A small helical binder facing a mixed surface has a chemical balancing act to perform. It must cover greasy side chains while accommodating the charged and polar groups around them, which give up their water only at a cost. Here that surface belongs to an odorant-binding protein from butterflies (Papilionoidea), and its partner is a three-helix minibinder of 73 residues.

The target sequence: MIRLFSFVTLFILVTKADVFVQAPNRGATLKPISVCCDIPEIGDPKHLAECSNPRPIGPCNDVQCVFEKSGFLVDENTLNKESYKKHLLKWLEDNKGWTGAIEKVINECVEKDIRQYLDYPCKAYDVFACTGIAMLKISTSQGPPPLPPNLPPECLNPPHIENPRKCCQIPPIFTKDEFESCGFKEENVDKPRHGPPDCSKQLCLLKSRNLVKDGDKVDHEAMISFMDKWVEANQDFKPTVESAKTKCLAQEIPGPMEICEANKIVFCISSVLFTECPKWVTGDDDCKKLRDHIDTCSKYFS

The starting binder: GRSPRLQRKARRIARYFLKQLGDNYDDFADSDPLIQEQFFALLRKIQAYLDAEEDDEAAFDEIVEMYFALLYH

Here is the predicted structure of the unmutated complex.
């Protein structure tokens, strides 16, 4: 009984994976700034190589490995300030154009308490990120250090919550048969993430309800009518759907051409339905933390 | 304001971030709703920065911080 309900809920959540998705593996494949940005690599090449083959298991993966092997940590939560400063100054000997940046790194990333950059503690990454940000900002600056952004730092560090979908049960929008007919399957393994995102499954779902026009463009008026019909069975979501129409369907959503309009709109609507959920769970400490975070921070992401 | 050379460098870095985010879309599409919100907000902020005629150095600095917040999500 419970397992059958879990399969249905899991299938909906999995087929909503293009809509409501579990976090991917930590250590996503974003490339380091030394690849793009005319910033000489600060890490020791030997330790970088050792920590890539094999990649270590655990939080902060390769960054933790590099910092440990390089002697930059007293323990997993404590920077070895003298060791790290010594390394930066040695690196500076071969990279003398970077004196101002290294002085900023020492003053702001080594001698001060620094913010947490991930949704979980990782001192090595906090120092790595603080260092990289300082290097990027100074490399593009002509004047005094840039002003801090208006975005509160806590809004870049959401609470870590197992299964945040528990905080709002959103009624299904598409049926199980529709998801299966469009190639969504619970057993799908991740494909290699190469090139532009594939939109074909989302377009298939939208086409099944006549929500696409002129090939692959989303029919915004049809989408509005579709959501209005969904609200007829889900009256509590009426204000939330009105917000989604304004934020997601009243104008073109900006972003790279590699992300198709269908994905952009589906993500936008899914985010609004969740963050403005009218039936947010009460009496759960995790959901309270998440609600408080959303209420404080969502205005900075619209 | 920044020199034209520095403005071109900043815009090149912003385009690089945009490409990295696009190339890894499926990873973020599989993430929880708050990570998706941050990802989408970053895409919008980068696009607005690149579309602007005037160089907005504060916007670039915010983009850099947002990118690092997503790097290991």
């Amino acid at each position: 009984m419970i397992r059958l309900f879990s399969f249905v809920t899991l299938f909906i959540l999995v087929t909503k994976a293009d809509v409501f998705v579990q976090a991917p593996n930590r250590g996503a494949t974003l490339k380091p700034i030394s690849v793009c940005c005319d910033i000489p690599e600060i890490g020791d090449p030997k330790h970088l190589a050792e920590c890539s083959n094999p990649r270590p298991i655990g939080p902060c993966n390769d960054v933790q490995c590099v910092f440990e092997k390089s002697g930059f940590l007293v323990d997993e939560n404590t920077l070895n300030k003298e060791s790290y400063k010594k390394h930066l100054l040695k690196w500076l000997e071969d990279n003398k154009g970077w004196t101002g940046a290294i002085e900023k790194v020492i003053n702001e990333c080594v001698e001060k308490d620094i913010r947490q950059y991930l949704d979980y503690p990782c001192k090595a990454y906090d120092v790595f990120a603080c260092t990289g940000i300082a290097m990027l900002k100074i490399s593009t600056s002509q004047g005094p250090p840039p002003l801090p952004p208006n975005l509160p730092p806590e809004c870049l560090n959401p609470p870590h919550i197992e299964n945040p979908r528990k905080c709002c049960q959103i009624p299904p929008i598409f049926t199980k048969d529709e998801f299966e007919s469009c190639g969504f399957k619970e057993e799908n393994v991740d494909k290699p993430r190469h090139g532009p995102p594939d939109c074909s499954k989302q377009l298939c779902l939208l086409k099944s309800r006549n929500l696409v026009k002129d090939g692959d463009k989303v029919d915004h008026e049809a989408m509005i009518s579709f959501m209005d019909k969904w609200v007829e069975a889900n009256q509590d979501f009426k204000p939330t759907v009105e917000s989604a129409k304004t934020k997601c369907l009243a104008q073109e959503i900006p972003g790279p051409m590699e992300i198709c309009e269908a994905n952009k709109i589906v993500f936008c609507i899914s985010s609004v339905l969740f963050t403005e959920c009218p039936k947010w769970v009460t009496g759960d400490d995790d959901c309270k933390k998440l609600r408080d975070h959303i209420d404080t921070c969502s205005k900075y992401f619209s | 304001g920044r020199s034209p050379r520095l403005q071109r460098k900043a815009r090149r870095i912003a385009r690089y971030f945009l490409k990295q985010l696009g190339d890894n879309y499926d990873d973020f599409a599989d993430s929880d709703p708050l990570i998706q919100e941050q990802f989408f907000a970053l895409l919008r902020k980068i696009q607005a920065y690149l579309d602007a005629e005037e160089d907005d150095e504060a916007a670039f600095d915010e983009i850099v911080e947002m990118y690092f917040a997503l790097l290991y999500h």

All structures here are modelled, and every binding effect is predicted from them rather than measured. Each round mutates the binder and compares it with the baseline, the best design so far.

## Round 1: Tyr72Lys

Problem: Tyr72, ending helix 3, touches target Gly27, Val63, Leu118 and Tyr125 and hydrogen-bonds to Asp62. Would Tyr72Lys be worth keeping?

Solution: Not especially; predicted binding barely changes, so tyrosine stays. The binder shifts, and lysine hydrogen-bonds to target Asn157 and the Leu156 backbone. These gains may merely offset the lost contacts.

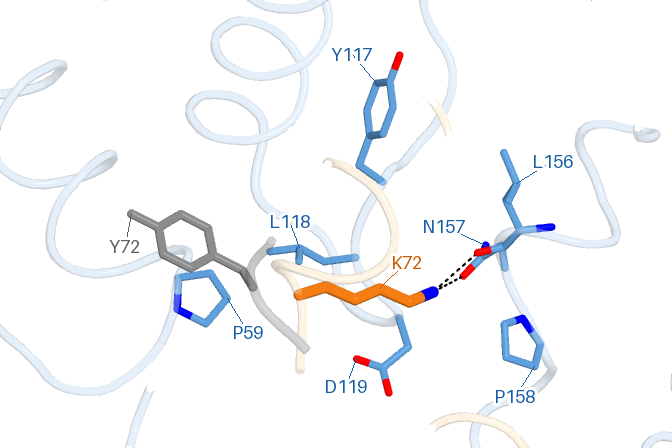
Tyr72Lys, old side chain gray and new orange, with target residues including Leu118, Leu156 and Asn157 in blue. Only one of the repeated predictions is pictured each time, with dashes for its possible hydrogen bonds; the text follows the consensus of the predictions, so the two can differ.

## Round 2: Leu34Val

Problem: On helix 2, Leu34 rests against target Pro158, Leu290 and Ile294. How would Leu34Val change the interaction?

Solution: It likely wouldn't, and leucine remains. The shorter valine finds no lasting contact and the binder repositions, suggesting that this patch is dispensable here.

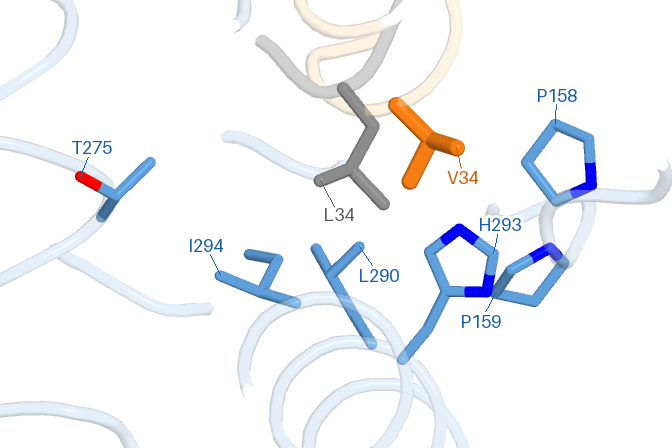
Leu34Val with target Pro158, Leu290 and Ile294.

## Round 3: Gly22Leu and Pro33Trp

Problem: Gly22 on helix 1 grazes target Pro197, while Pro33, opening helix 2, meets target Phe274. How would you describe the impact of Gly22Leu plus Pro33Trp?

Solution: Strongly positive, by prediction, and both enter the baseline. Leucine lies against target Glu258 and Ile259, while tryptophan spans target Phe274, Thr275 and Ile294. Binder Asp23 also gains a backbone hydrogen bond to target Gly195. Burying more nonpolar surface plausibly helps, but this round cannot apportion the credit.

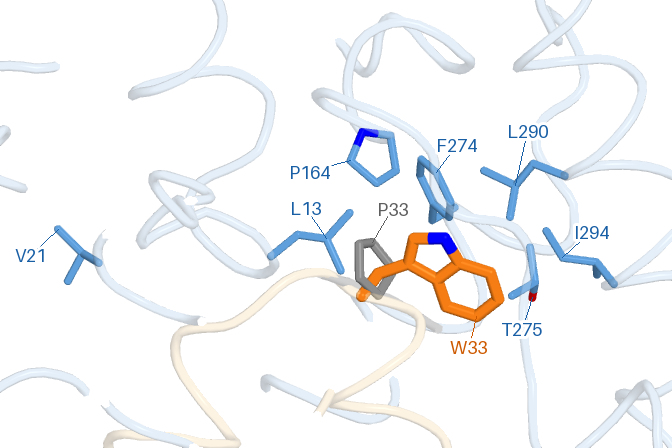
Pro33Trp with target Phe274, Thr275 and Ile294.

## Round 4: Asp32Val

Problem: Asp32, in the loop before helix 2, only brushes target Ile161 and Pro164. Would you expect Asp32Val to help?

Solution: No, modelled engagement seems unaffected, and aspartate stays. Valine settles against nothing on the target, so its greasiness probably goes unused.

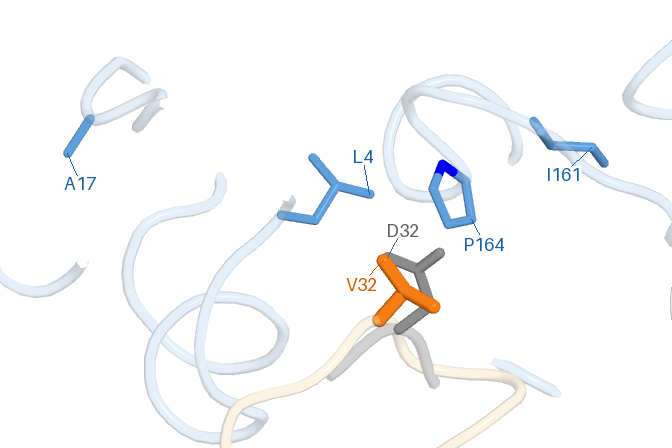
Asp32Val with target Ile161 and Pro164.

## Round 5: Asp23Glu

Problem: Asp23 on helix 1 hydrogen-bonds to target Gly195, backbone to backbone. Verdict on Asp23Glu?

Solution: Predicted neutral, leaving the baseline alone. Glutamate keeps both the charge and the bond, which presumably cares little about side-chain length.

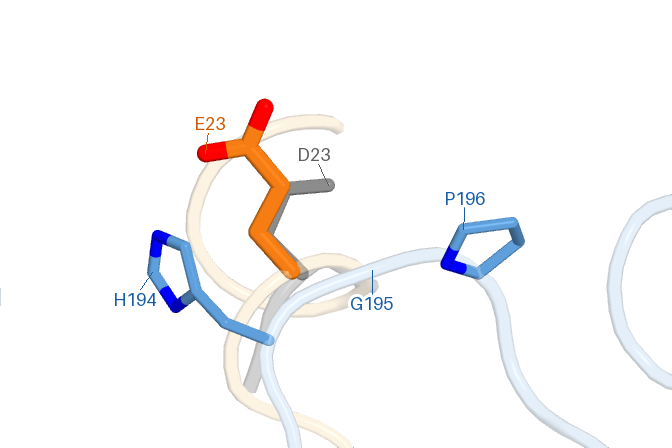
Asp23Glu with target His194, Gly195 and Pro196.

## Round 6: Lys9Gln

Problem: Lys9 on helix 1 leans on target Thr140. If Lys9Gln were adopted, would it be worth keeping?

Solution: Not especially; computed binding hardly moves, and lysine stays. Glutamine touches the same threonine, suggesting that this contact needs no positive charge.

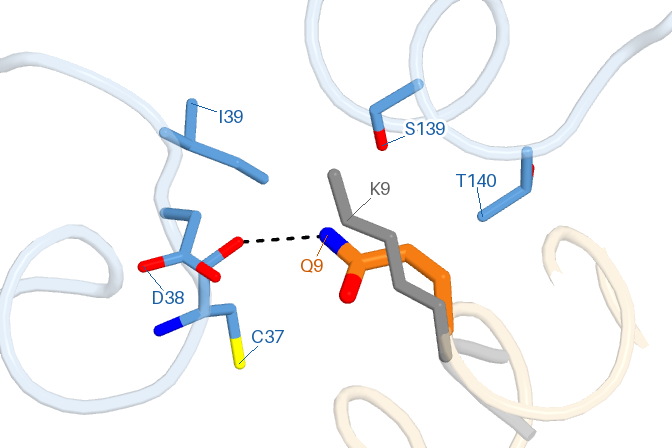
Lys9Gln with target Ser139 and Thr140.

## Round 7: Tyr72Ala

Problem: Tyr72 now sits among target Pro59, Val63, Leu118 and Tyr125. How would Tyr72Ala change the interaction?

Solution: Hardly at all, by prediction, so the baseline holds. Alanine still touches target Leu118 and Tyr125, and its backbone hydrogen-bonds to the latter. The binder's aromatic ring apparently contributes little.

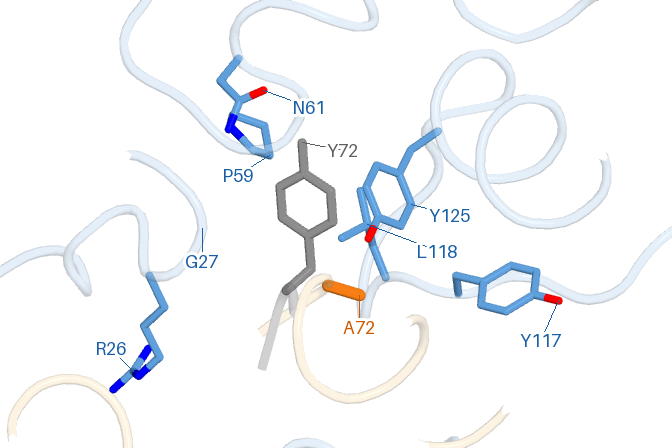
Tyr72Ala with target Pro59, Leu118 and Tyr125.

## Round 8: Glu65Ile

Problem: Glu65 on helix 3 forms a salt bridge with target Lys137 and touches Ile133 and Pro149. What impact would Glu65Ile have?

Solution: Negligible, most likely, and glutamate remains. Isoleucine rests on target Tyr117 and Pro149, while binder Asp61 takes over the bridge to Lys137, perhaps compensating for the missing charge.

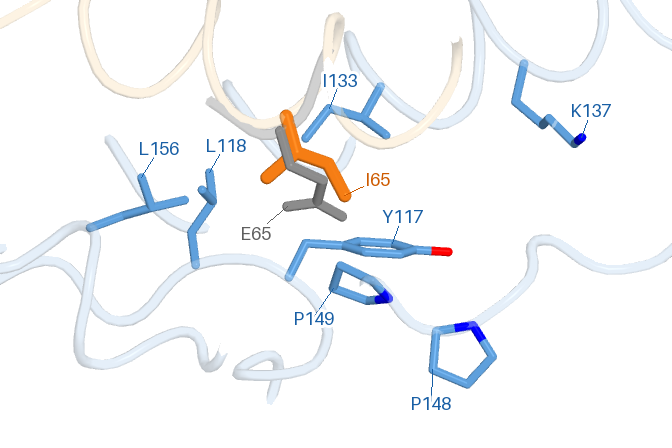
Glu65Ile with target Tyr117, Lys137 and Pro149.

## Round 9: Tyr72Lys

Problem: Tyr72 still contacts target Pro59, Val63, Leu118 and Tyr125. Would you expect Tyr72Lys to help a baseline carrying Leu22 and Trp33?

Solution: Yes, it is predicted to help, and lysine joins the baseline. It forms a salt bridge with target Asp126, hydrogen-bonds to the backbones of Tyr117 and Tyr120, and lies along Leu118 and Tyr125. That bridge is absent in round 1, so the benefit seems to depend on where the rest of the binder places the charge.

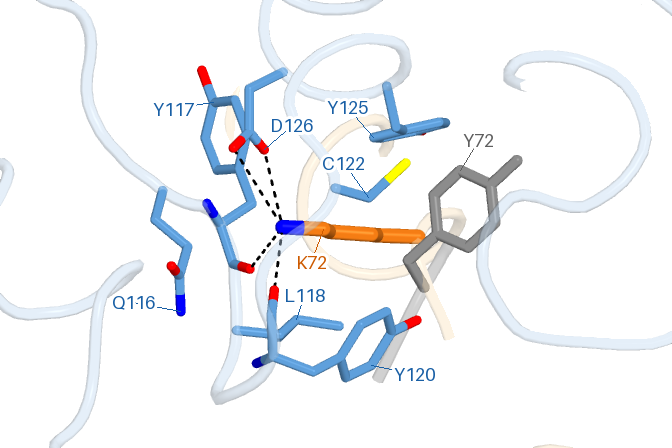
Tyr72Lys with target Tyr117, Tyr120, Tyr125 and Asp126.

## Round 10: Phe40Ala

Problem: Phe40 on helix 2 meets target Phe267. Verdict on Phe40Ala?

Solution: Neutral in the models, and phenylalanine stays. Even alanine reaches Phe267, so a large ring appears unnecessary.

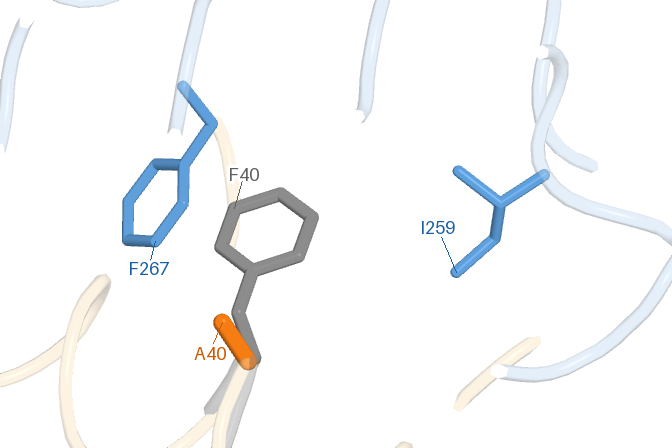
Phe40Ala with target Ile259 and Phe267.

## Round 11: Lys72Leu

Problem: Lys72 pairs with target Asp126 and bonds to the backbones of Tyr117 and Tyr120. Would Lys72Leu be worth keeping?

Solution: No, predicted binding declines, so lysine is retained. Leucine only skims target Arg26, Pro59, Leu118 and Tyr125. Its side chain can supply neither salt bridge nor hydrogen bonds, which likely explains the loss.

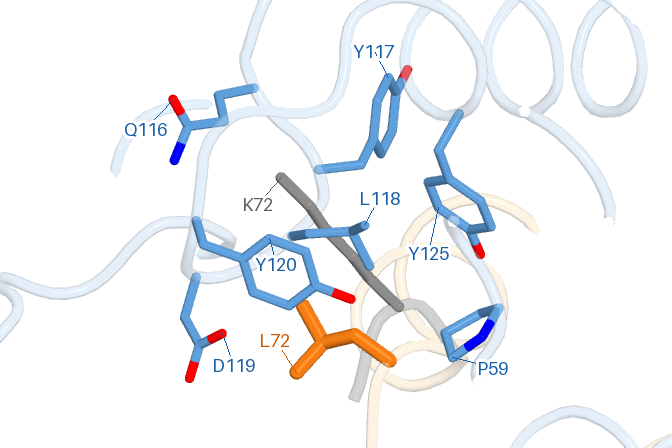
Lys72Leu with target Pro59, Leu118, Tyr120 and Tyr125.

## Round 12: Tyr25Phe and Asp61Leu

Problem: Tyr25 on helix 1 touches target Pro197 and Ile259 and hydrogen-bonds to Asn263. Binder Asp61, on helix 3, contacts target Lys137. How would Tyr25Phe plus Asp61Leu change the interaction?

Solution: They likely wouldn't, and neither is kept. Phenylalanine loses the hydrogen bond but adds target Phe267, while leucine adds target Pro146. Extra packing may balance the polar losses.

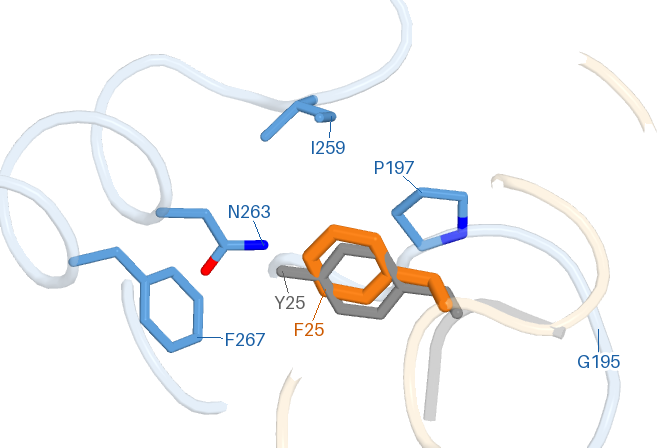
Tyr25Phe with target Pro197, Ile259, Asn263 and Phe267.

## Round 13: Trp33Met

Problem: Trp33 covers target Phe274, Thr275 and Ile294. How would you describe the impact of Trp33Met?

Solution: Negligible, most likely, so the baseline stands. Flexible methionine keeps target Phe274 and reaches Ser270 and Ser271, implying that tryptophan's bulk is not essential.

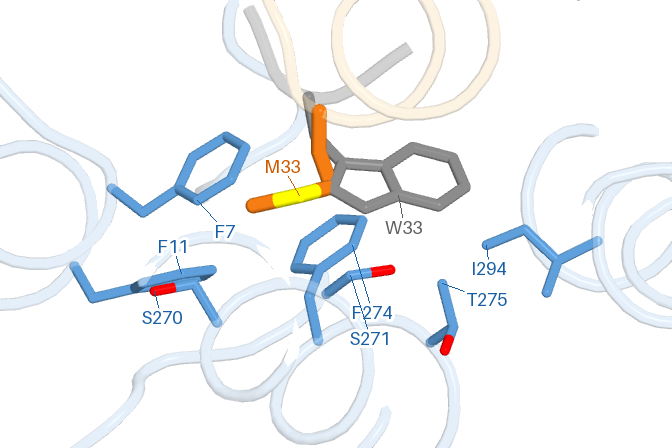
Trp33Met with target Ser270, Ser271 and Phe274.

## Round 14: Glu65Val and Ala69Leu

Problem: Glu65 now bridges target Arg115 and Lys137 and touches Ile133. One turn along helix 3, Ala69 meets target Tyr117 and Leu156. Would you expect Glu65Val plus Ala69Leu to help?

Solution: No, they are predicted to hinder engagement severely, and both are dropped. Valine contacts target Ile133, Pro149 and Leu156 but forfeits both salt bridges, while leucine keeps alanine's partners. Since round 8 tolerates an uncharged position 65, lost charge may not be the whole story. Valine's poor fit to helices or crowding at position 69 could contribute, but neither mutation is tested alone.

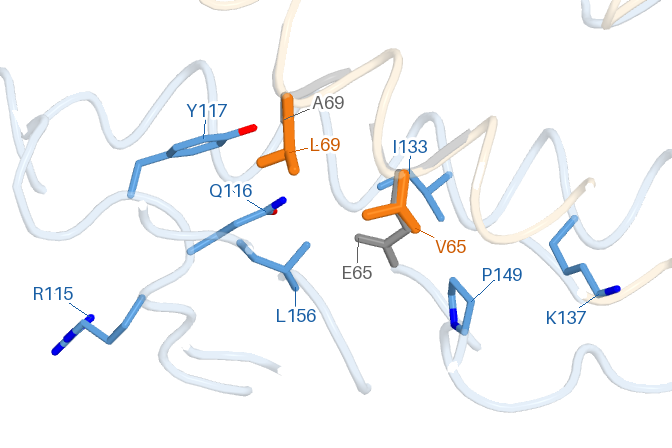
Glu65Val and Ala69Leu with target Arg115, Tyr117, Lys137 and Leu156.

## Round 15: Trp33Pro

Problem: Trp33 remains against target Phe274, Thr275 and Ile294. Verdict on Trp33Pro, which restores the starting residue?

Solution: Predicted beneficial, and proline enters the baseline. It touches target Arg165 and Phe274, and the backbone of binder Ser31 gains a hydrogen bond to that arginine. Proline suits the start of a helix and may steady the adjoining loop. This also points to Gly22Leu as the useful half of round 3.

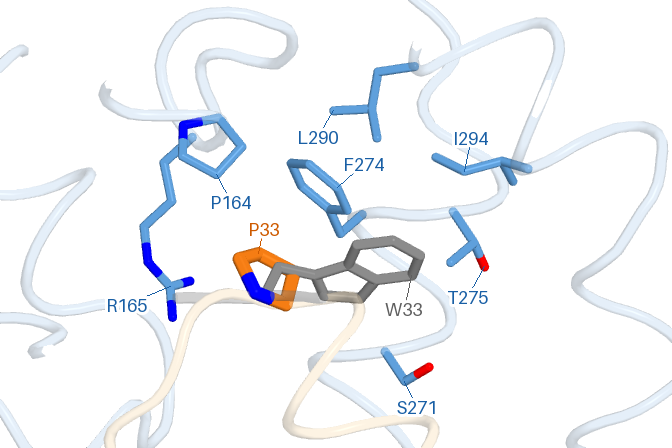
Trp33Pro with target Arg165, Phe274 and Ile294.

## Round 16: Leu34Ile

Problem: Leu34 nestles among target Pro158, Leu290, His293 and Ile294. Would Leu34Ile be worth keeping?

Solution: Not especially; predicted binding is about the same, and leucine stays. Isoleucine retains every partner except His293, consistent with the tolerance seen for valine.

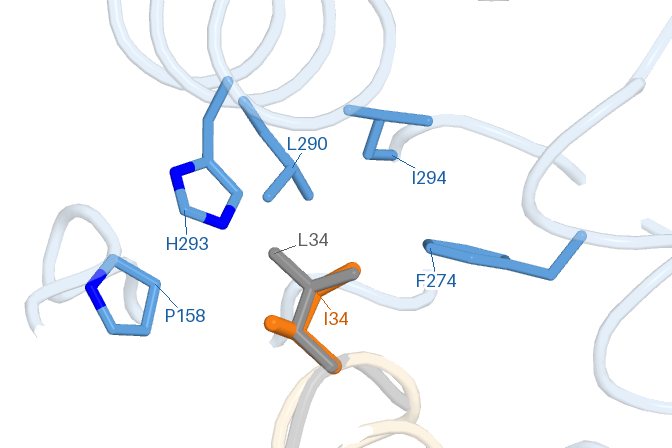
Leu34Ile with target Pro158, Leu290, His293 and Ile294.

## What this target wants

The best design comes from round 15. It differs from the start only by Gly22Leu and Tyr72Lys, yet is predicted to bind far better.

Its sequence: GRSPRLQRKARRIARYFLKQLLDNYDDFADSDPLIQEQFFALLRKIQAYLDAEEDDEAAFDEIVEMYFALLKH

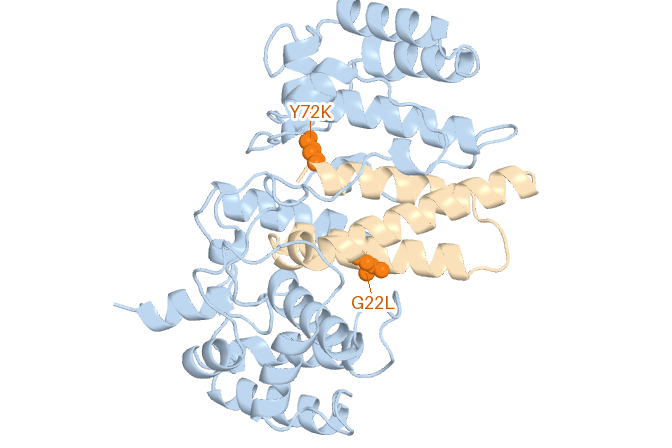
The final complex, target pale blue and binder pale orange, with side chains that differ from the start as orange spheres.

The predictions favor leucine over glycine at binder position 22, where it covers target Pro197, Glu258 and Ile259. It is all that separates the final design from the neutral variant of round 1. At position 72 they favor lysine, provided it reaches target Asp126, and at position 33 they prefer proline to tryptophan.

Around these lies a modelled nonpolar core that no round tests: binder Ile13, Val64 and Phe68 gather around target Leu136, while binder Met66 meets target Leu151, Leu156 and Phe301. Binder positions 9, 23, 32, 34 and 40 tolerate the mutations tried, as do 25 and 61 when changed together.

The predictions argue against trading Lys72 for leucine, and most strongly against combining Val65 with Leu69, so Glu65 and a small Ala69 are the safer pair. Overall, they favor adding nonpolar bulk selectively, where it fills a gap, while keeping a well-placed charge at the end of helix 3.